# Reshaping a minibinder against a Fis family regulator

The binder in this story covered a stretch near the C-terminal end of a Fis family transcriptional regulator from Pseudomonadota. That surface is mostly helical, broken by a short loop, and it mixes hydrophobic side chains with polar and charged ones. The binder, 92 residues long, laid its first two helices against it.

Target sequence: MQILLDVPEKYLDVMHCSKEDFQRDAKLAIAIKFFEMKRLSAGMAAALAGLDRLSFMGELSRFGVTSIDLLKDELSDDVRNA

Starting binder: SERSRIVKEFLRFFDELFAEAQQLAEEAAREGSEAKIMTAARSFVRLALENAEALGIEISIEVKVDYDPEAKEVKLHATLRLSEKAKRELAQ

Computed backbone of the complex, before any changes:
């Protein structure tokens, strides 16, 4: 499925971004928000954003979005690999 | 306020993450793995500090580990201190 979004050119100027940057950031914003809302798993949200899971988790941190489930998973992984 | 709500949510995340660390440490103690016990404690502190930093909350954390390898039992003890700024934000 594809989604069409009419974006006035002046919005790109206000945001100081290229068309390519806007498309990438919009897709990422959607994926992050659905993950934050618990509508998508981390794996599904990463795939929607076009990222592997580690890269997606880095974007969550950059956007200041934290899920307790992500923290618990990372903690468990650390202990398992110890 | 918005800041008060953020600090309260951090405290809830802190408590939930600590409970997970204690559970993992208990499993590690039953396996006799001190390395995994210490990793649970250290990783808990790192993740809690990273979470606080992302939310703009100044904290300090101290964790003590009481491990009895013969009994295969462990207890983690965490002390969380909020900065005066964070305390004021919480009270809003």
């Amino acid at each position: 499925m594809q989604i069409l979004l009419d974006v006035p050119e002046k919005y790109l100027d206000v945001m100081h971004c290229s068309k390519e940057d806007f498309q990438r950031d919009a897709k990422l914003a959607i994926a992050i928000k659905f993950f934050e809302m618990k509508r998508l798993s981390a794996g599904m949200a990463a795939a929607l954003a076009g990222l592997d899971r580690l890269s997606f988790m880095g974007e969550l941190s950059r956007f200041g979005v934290t899920s307790i489930d992500l923290l618990k998973d990372e903690l468990s992984d650390d202990v398992r690999n110890a | 306020s918005e800041r008060s709500r953020i600090v309260k949510e951090f405290l809830r995340f802190f408590d939930e993450l600590f409970a997970e660390a204690q559970q993992l440490a208990e499993e590690a103690a039953r396996e006799g793995s001190e390395a995994k016990i210490m990793t649970a404690a250290r990783s808990f502190v790192r993740l809690a500090l990273e979470n606080a930093e992302a939310l703009g909350i100044e904290i300090s954390i101290e964790v003590k580990v009481d491990y009895d390898p013969e009994a295969k039992e462990v207890k983690l003890h965490a002390t969380l201190r909020l900065s005066e700024k964070a305390k004021r934000e919480l009270a809003q």

All structures and outcomes here were computed rather than measured, with each effect resting on how a structure prediction model rated the interface. At each step, a script made one or more substitutions in the parent, meaning the best design so far, and the variant was compared with that parent. Substitutions always refer to the binder.

## Step 1: F13T

With F13T, the binder was predicted to bind more tightly. On helix 1, the phenylalanine had rested against target T66, S67 and I68, whereas threonine kept only I68. Other contacts shifted too: binder N51 moved its hydrogen bond from target T66 to S67, binder E50 gained a salt bridge with target R53, and binder E16 lost one with target K72. Removing the bulky ring may have let the helices settle differently. This variant became the parent.

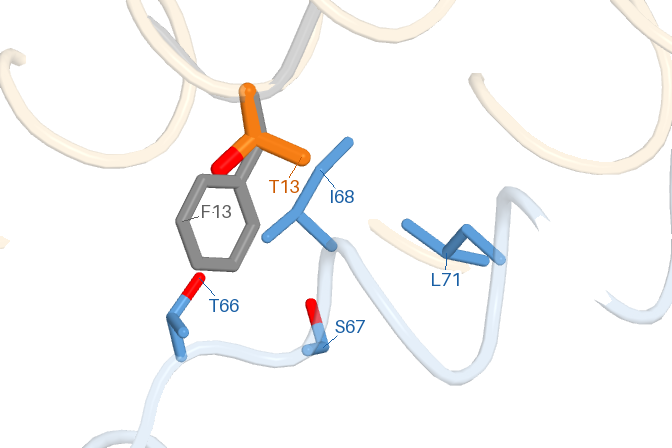
F13T near target T66, S67, I68 and L71, with the old binder laid onto the new pose, the old side chain in gray, the new one in orange and target residues in blue. Each close-up shows one of several predicted models, with close polar atoms joined by dashes; the discussion ignores those that don't recur across predictions.

## Step 2: R5K + L17E

The calculation strongly disfavored R5K + L17E. No reliable complex emerged, so there were no new contacts to read. In the parent, R5 had only grazed target S61, while L17 lay against target L71, K72 and L75. A charge among those leucines is the likelier problem, though the substitutions were not separated.

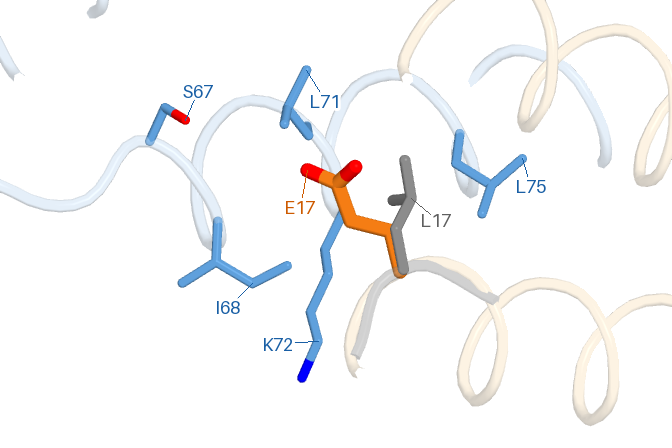
L17E laid onto the parent's pose, with target S67, I68, L71, K72 and L75.

## Step 3: E20Q + E50T

This pair was predicted to bind more weakly. On helix 1, Q20 kept the glutamate's contacts with target K72 and L75 and added a hydrogen bond to the K72 backbone. On helix 2, T50 touched target M57 but could not replace the salt bridge to target R53. Losing that charge pair plausibly outweighed the new hydrogen bond.

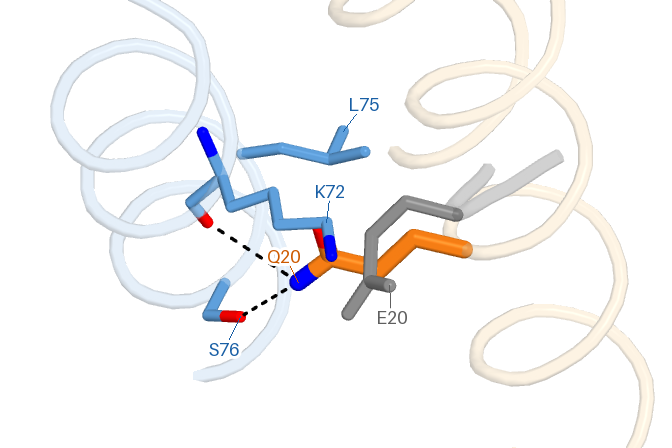
E20Q beside target K72, L75 and S76.

## Step 4: T13I + L24A

Weaker binding was predicted for T13I + L24A. Isoleucine met target I68 just as threonine had. Further along helix 1, L24 had covered target L75, S76 and V79, and alanine hardly reached L75 or V79. The lost hydrophobic cover is a reasonable explanation, although I13 may have contributed.

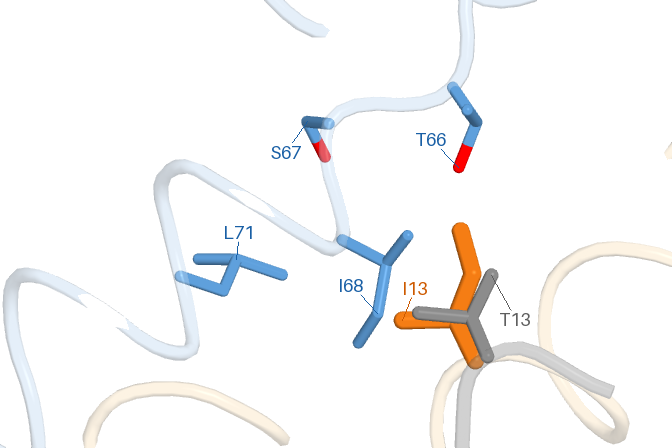
T13I with target T66, S67, I68 and L71.

## Step 5: A40V + N51F

The calculation favored A40V + N51F, both on helix 2. A40 had been almost out of reach of target L75 and V79, and the larger valine made proper contact with V79. F51 gave up the asparagine's hydrogen bond to target S67 and lay against S67 and L71 instead. Binder E9 also gained a hydrogen bond to target S61. Added nonpolar surface probably suited this part of the target, though neither substitution can claim the gain alone. Both were carried forward.

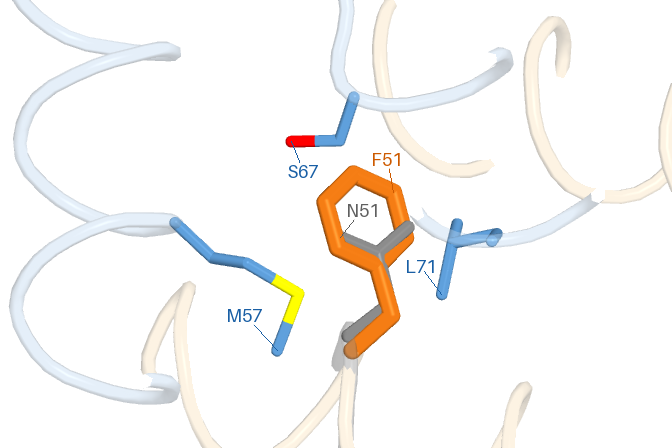
N51F among target M57, S67 and L71.

## Step 6: R5Y + T13V + F51T

These substitutions were predicted to weaken binding sharply, and the model could not place the binder with confidence. They altered a residue skimming target S61, the contact with target I68, and the ring against target S67 and L71. Threonine would cover much less of L71 than phenylalanine did, but without a dependable structure that remains a guess at the cause.

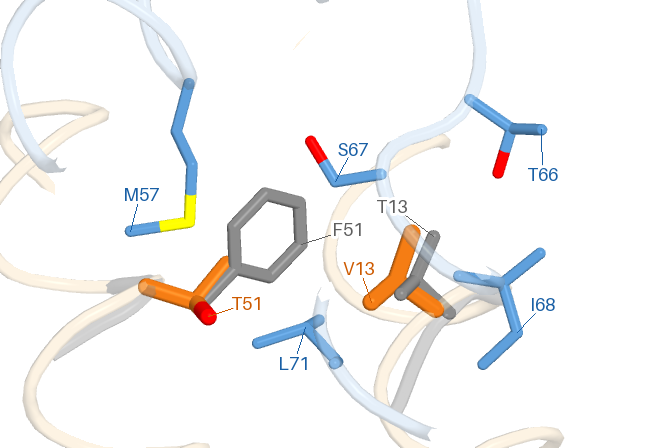
F51T and T13V laid onto the parent's pose, with target M57, T66, S67, I68 and L71.

## Step 7: E9Q + L55N + I59V

This combination was predicted to bind more tightly. On helix 1, E9 had been hydrogen-bonded to target S61, and Q9 bonded to the backbone of target V65 in the loop instead. On helix 2, L55 had scarcely met S61, but N55 formed a hydrogen bond with it. Binder R5 also reached the backbone of target R62. Position 59, on a strand, had no lasting target contact before or after.

Amides can both donate and accept hydrogen bonds, which may suit a patch of serine and exposed backbone. All three substitutions passed into the new parent, their separate contributions unknown.

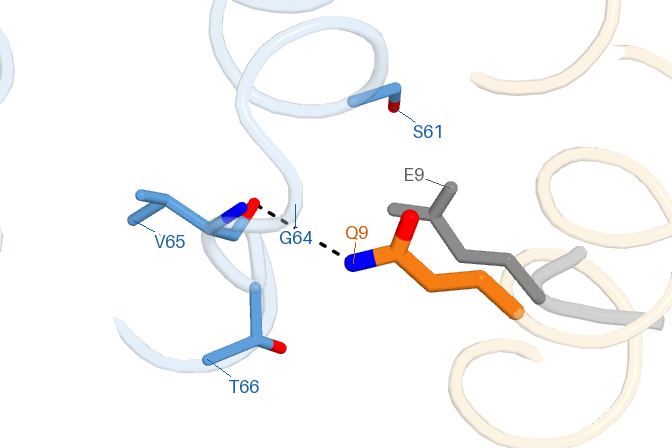
E9Q near target S61, G64, V65 and T66.

## Step 8: L17A

On its own, L17A was predicted to bind much more weakly. The leucine had rested on target L71, while alanine only brushed target I68, L71 and L75. Binder L47 also lost its contact with L71, and binder E20 its contact with L75. This suggests that L17 filled a central hydrophobic space and supported the packing around it.

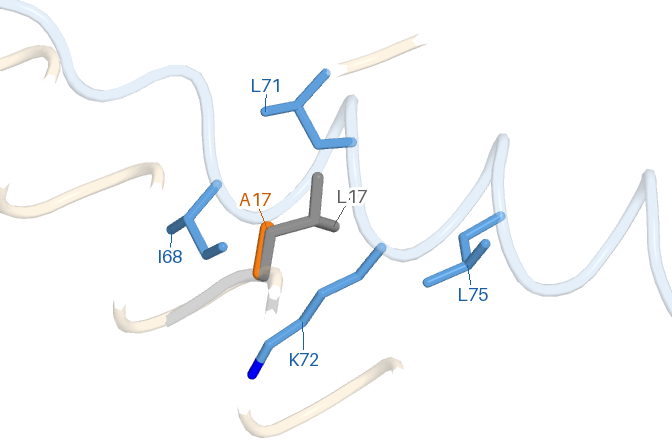
L17A facing target I68, L71, K72 and L75.

## Step 9: E16I + E20A + F44V

The calculation disfavored this trio. I16 touched target I68 as the glutamate had, A20 kept target K72 but lost L75, and position 44 on helix 2 remained marginal to L75. Binder L17 picked up contacts with K72 and L75, yet Q9 lost its bond to the target V65 backbone. That loss may have mattered, but the contacts did not single out a substitution.

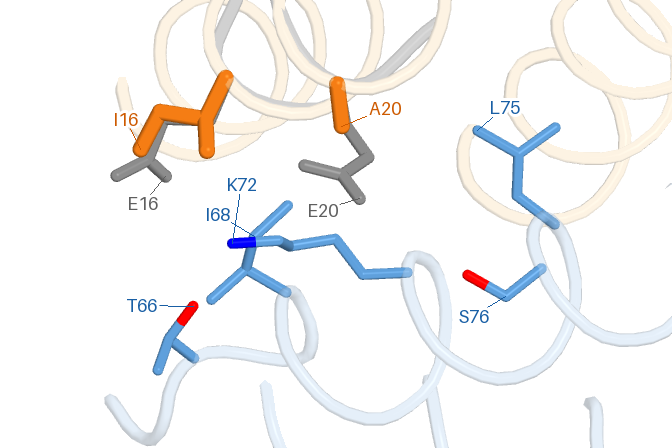
E20A and E16I with target T66, I68, K72, L75 and S76.

## Step 10: L47I + F51H

A large drop in binding was predicted for L47I + F51H. On helix 2, I47 met the same target residues as leucine: L71, E74 and L75. The smaller, more polar H51 kept L71 but lost target S67. Over on helix 1, R5 lost its hydrogen bonds to the backbone of target S61 and R62, and Q9 lost its bond to V65. Modest changes in central packing may thus have disturbed the polar edge.

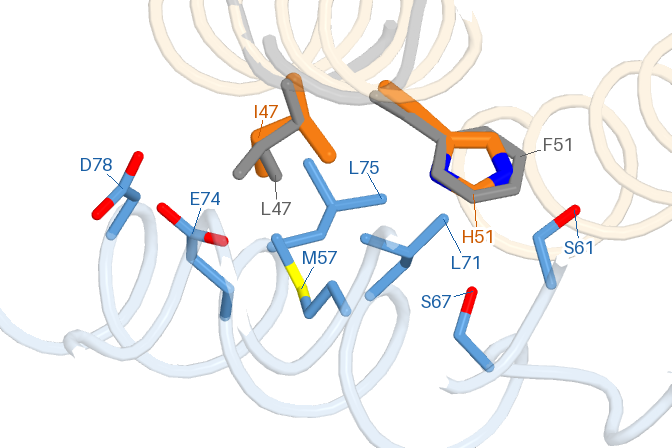
L47I and F51H with target M57, S61, S67, L71, E74, L75 and D78.

## Step 11: E20K + E50K + E53S

This variant was strongly disfavored by the calculation. K20 still lay against target K72 and L75, but K50 lost the salt bridge to target R53 and merely grazed target L54. Binder S53 lost the glutamate's faint touch on L54, and the backbone bonds from binder R5 and Q9 disappeared. Both charge reversals placed lysine near positive target residues, so repulsion is a plausible contributor.

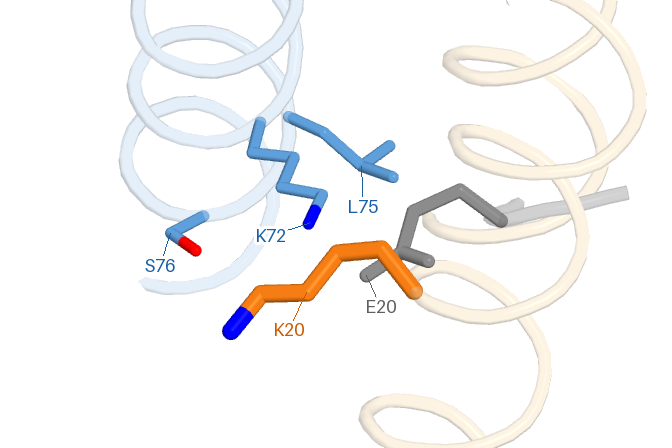
E20K next to target K72, L75 and S76.

## Step 12: K36F

K36F left predicted binding about the same. On helix 2, the lysine had leaned on target V79, and phenylalanine leaned on the terminal A82 instead. Trading one peripheral contact for another apparently offered little, and the parent was kept.

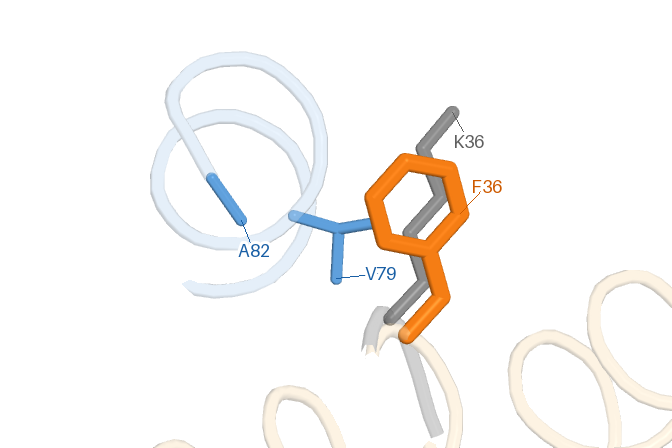
K36F beside target V79 and A82.

## Step 13: K36Y + A54M

Together, these were predicted to bind far more weakly. Y36 left target V79 and hardly reached A82. On the same helix, binder A54 had fitted against target L54 and M57, while methionine made only glancing contact with target L54, S55 and G58. Binder E50 lost its salt bridge to target R53, and binder L47 lost target L71. Since a similar ring had been tolerated at position 36, crowding by M54 is the likelier cause.

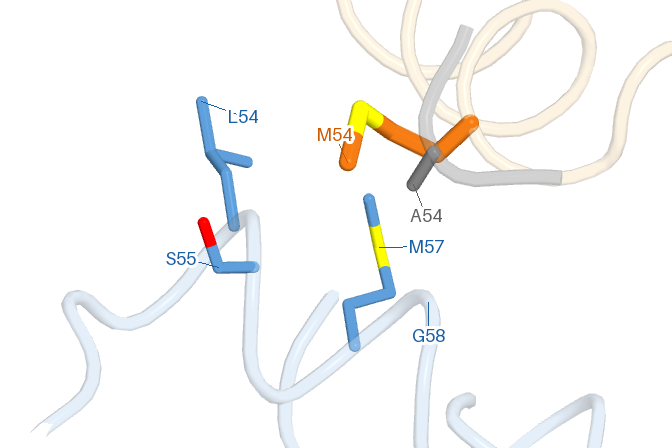
A54M against target L54, S55, M57 and G58.

## Step 14: S43W + E50Y

The calculation came out heavily against S43W + E50Y and gave no trustworthy arrangement of the complex. In the parent, S43 on helix 2 was hydrogen-bonded to target D78, and E50 paired with target R53. Large aromatics could have disrupted either polar contact, but their effects could not be told apart.

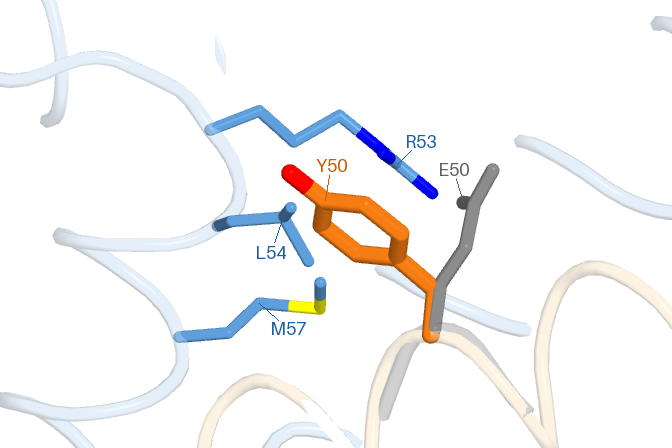
E50Y laid onto the parent's pose, with target R53, L54 and M57.

## Step 15: E53W

Predicted binding was essentially unchanged by E53W. Like the glutamate before it, this helix 2 tryptophan only skimmed target L54, although binder E50 gained a contact there. The position seemed too peripheral for size or charge to matter much, and the substitution was not kept.

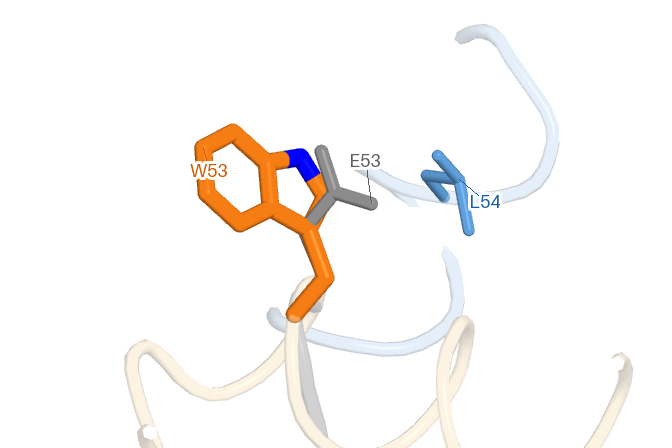
E53W near target L54.

## Step 16: L17F + F51N + N55L

This set was predicted to bind much more weakly. F17 kept target L71 and added L75. The other substitutions restored starting residues: N51 bonded to target S67 and touched M57 and L71, while L55 lost the hydrogen bond to target S61. Binder R5 and Q9 lost their backbone bonds too. The result fitted a preference for F51 and N55, though the ring at position 17 might also have been too bulky.

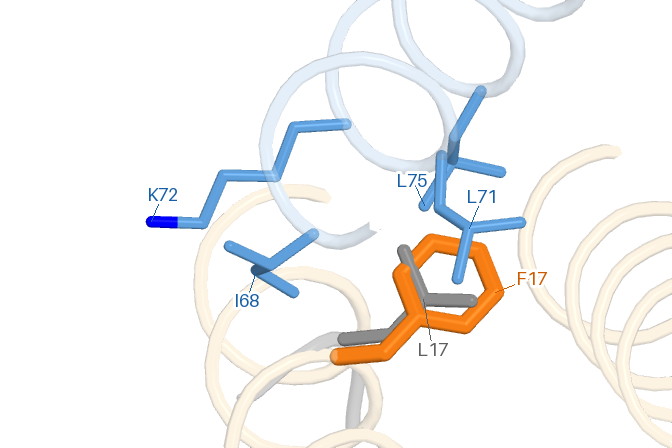
L17F facing target I68, L71, K72 and L75.

## Step 17: T13V + A21G + L47P

Far weaker binding was predicted here. V13 kept target I68, and position 21 on helix 1 stayed at the fringe of target L75. P47 retained target L71 but lost E74 and L75, and binder S43 and Q9 lost their hydrogen bonds to target D78 and V65. Proline lacks the backbone NH that a helix relies on, and glycine also destabilizes helices, so the binder's own structure may have suffered.

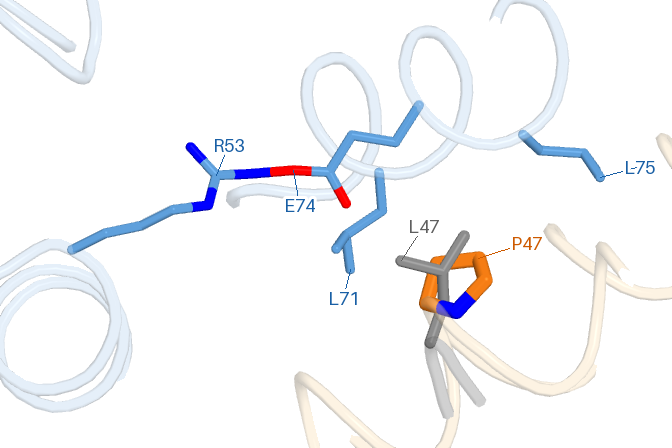
L47P with target R53, L71, E74 and L75.

## Step 18: R5Y + E50Y

The calculation strongly disfavored R5Y + E50Y. Y5 only brushed target S61 and G64, losing arginine's backbone bonds, and Q9 let go of target V65. Y50 lay against target L54 and M57 and bonded to the L54 backbone, but the salt bridge to target R53 was gone. The new aromatic contacts apparently could not compensate for the polar ones surrendered.

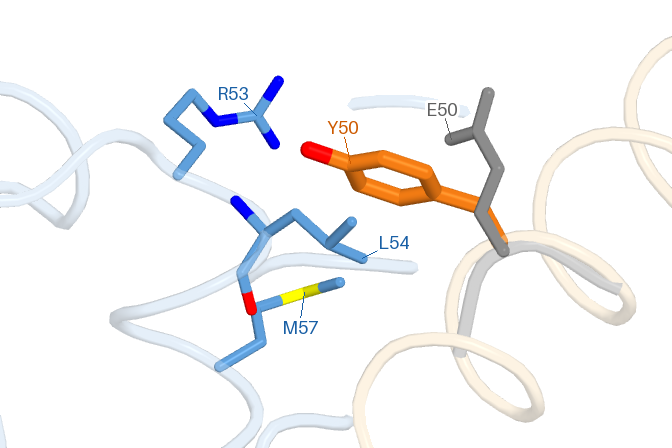
E50Y among target R53, L54 and M57.

## Step 19: E20F

With E20F, the binder was predicted to bind about as tightly as the parent. Phenylalanine kept target K72 and lost L75, while binder L17 gained K72 and binder T39 gained target V79. Glutamate was evidently not essential at position 20, which points toward E50T as the larger cost in step 3. The parent was retained.

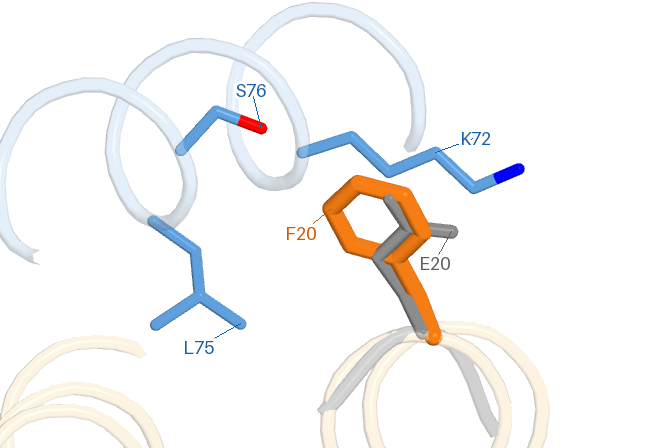
E20F beside target K72, L75 and S76.

## What this target wants from a binder

The best design came from step 7 and carried E9Q + F13T + A40V + N51F + L55N + I59V. It had a confidently modelled interface and was predicted to bind far more tightly than the starting binder.

Final binder: SERSRIVKQFLRTFDELFAEAQQLAEEAAREGSEAKIMTVARSFVRLALEFAEANGIEVSIEVKVDYDPEAKEVKLHATLRLSEKAKRELAQ

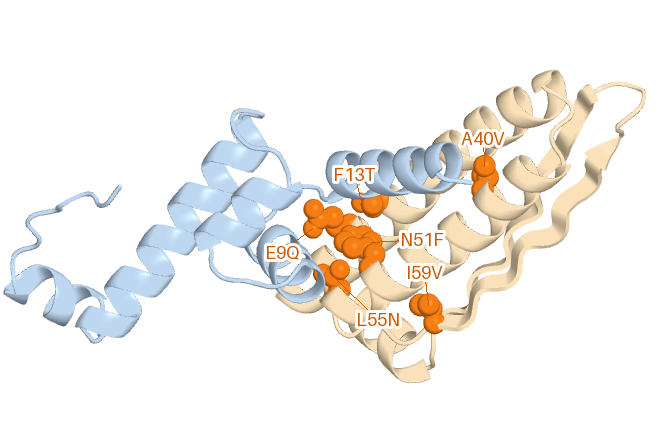
The whole final complex, with the target in pale blue, the binder in pale orange and side chains that differ from the start as orange spheres.

The predictions favor a hydrophobic center over target L71, L75 and V79, supplied by binder L17, L24, V40, L47 and F51. The clearest evidence is for leucine at 17, where alanine alone was strongly disfavored. At position 13, beside target I68, threonine is favored over phenylalanine.

Around that center, the predictions favor matched polar groups: binder R5 and Q9 for the target backbone at S61, R62 and V65, binder N55 for target S61, and binder S43 and R46 for target D78. They also favor an acid at binder position 50 opposite target R53, and a small residue at binder position 54 against target L54 and M57. These preferences are less certain, because they rest on combined substitutions or, for R46, on modelled contacts alone.

The calculations argue against shrinking or charging the hydrophobic center, placing lysines near target R53 and K72, putting helix breakers in the binding helices, and replacing polar contacts with bulky rings. Binder positions 20, 36 and 53 each accepted an aromatic residue, but with no predicted gain.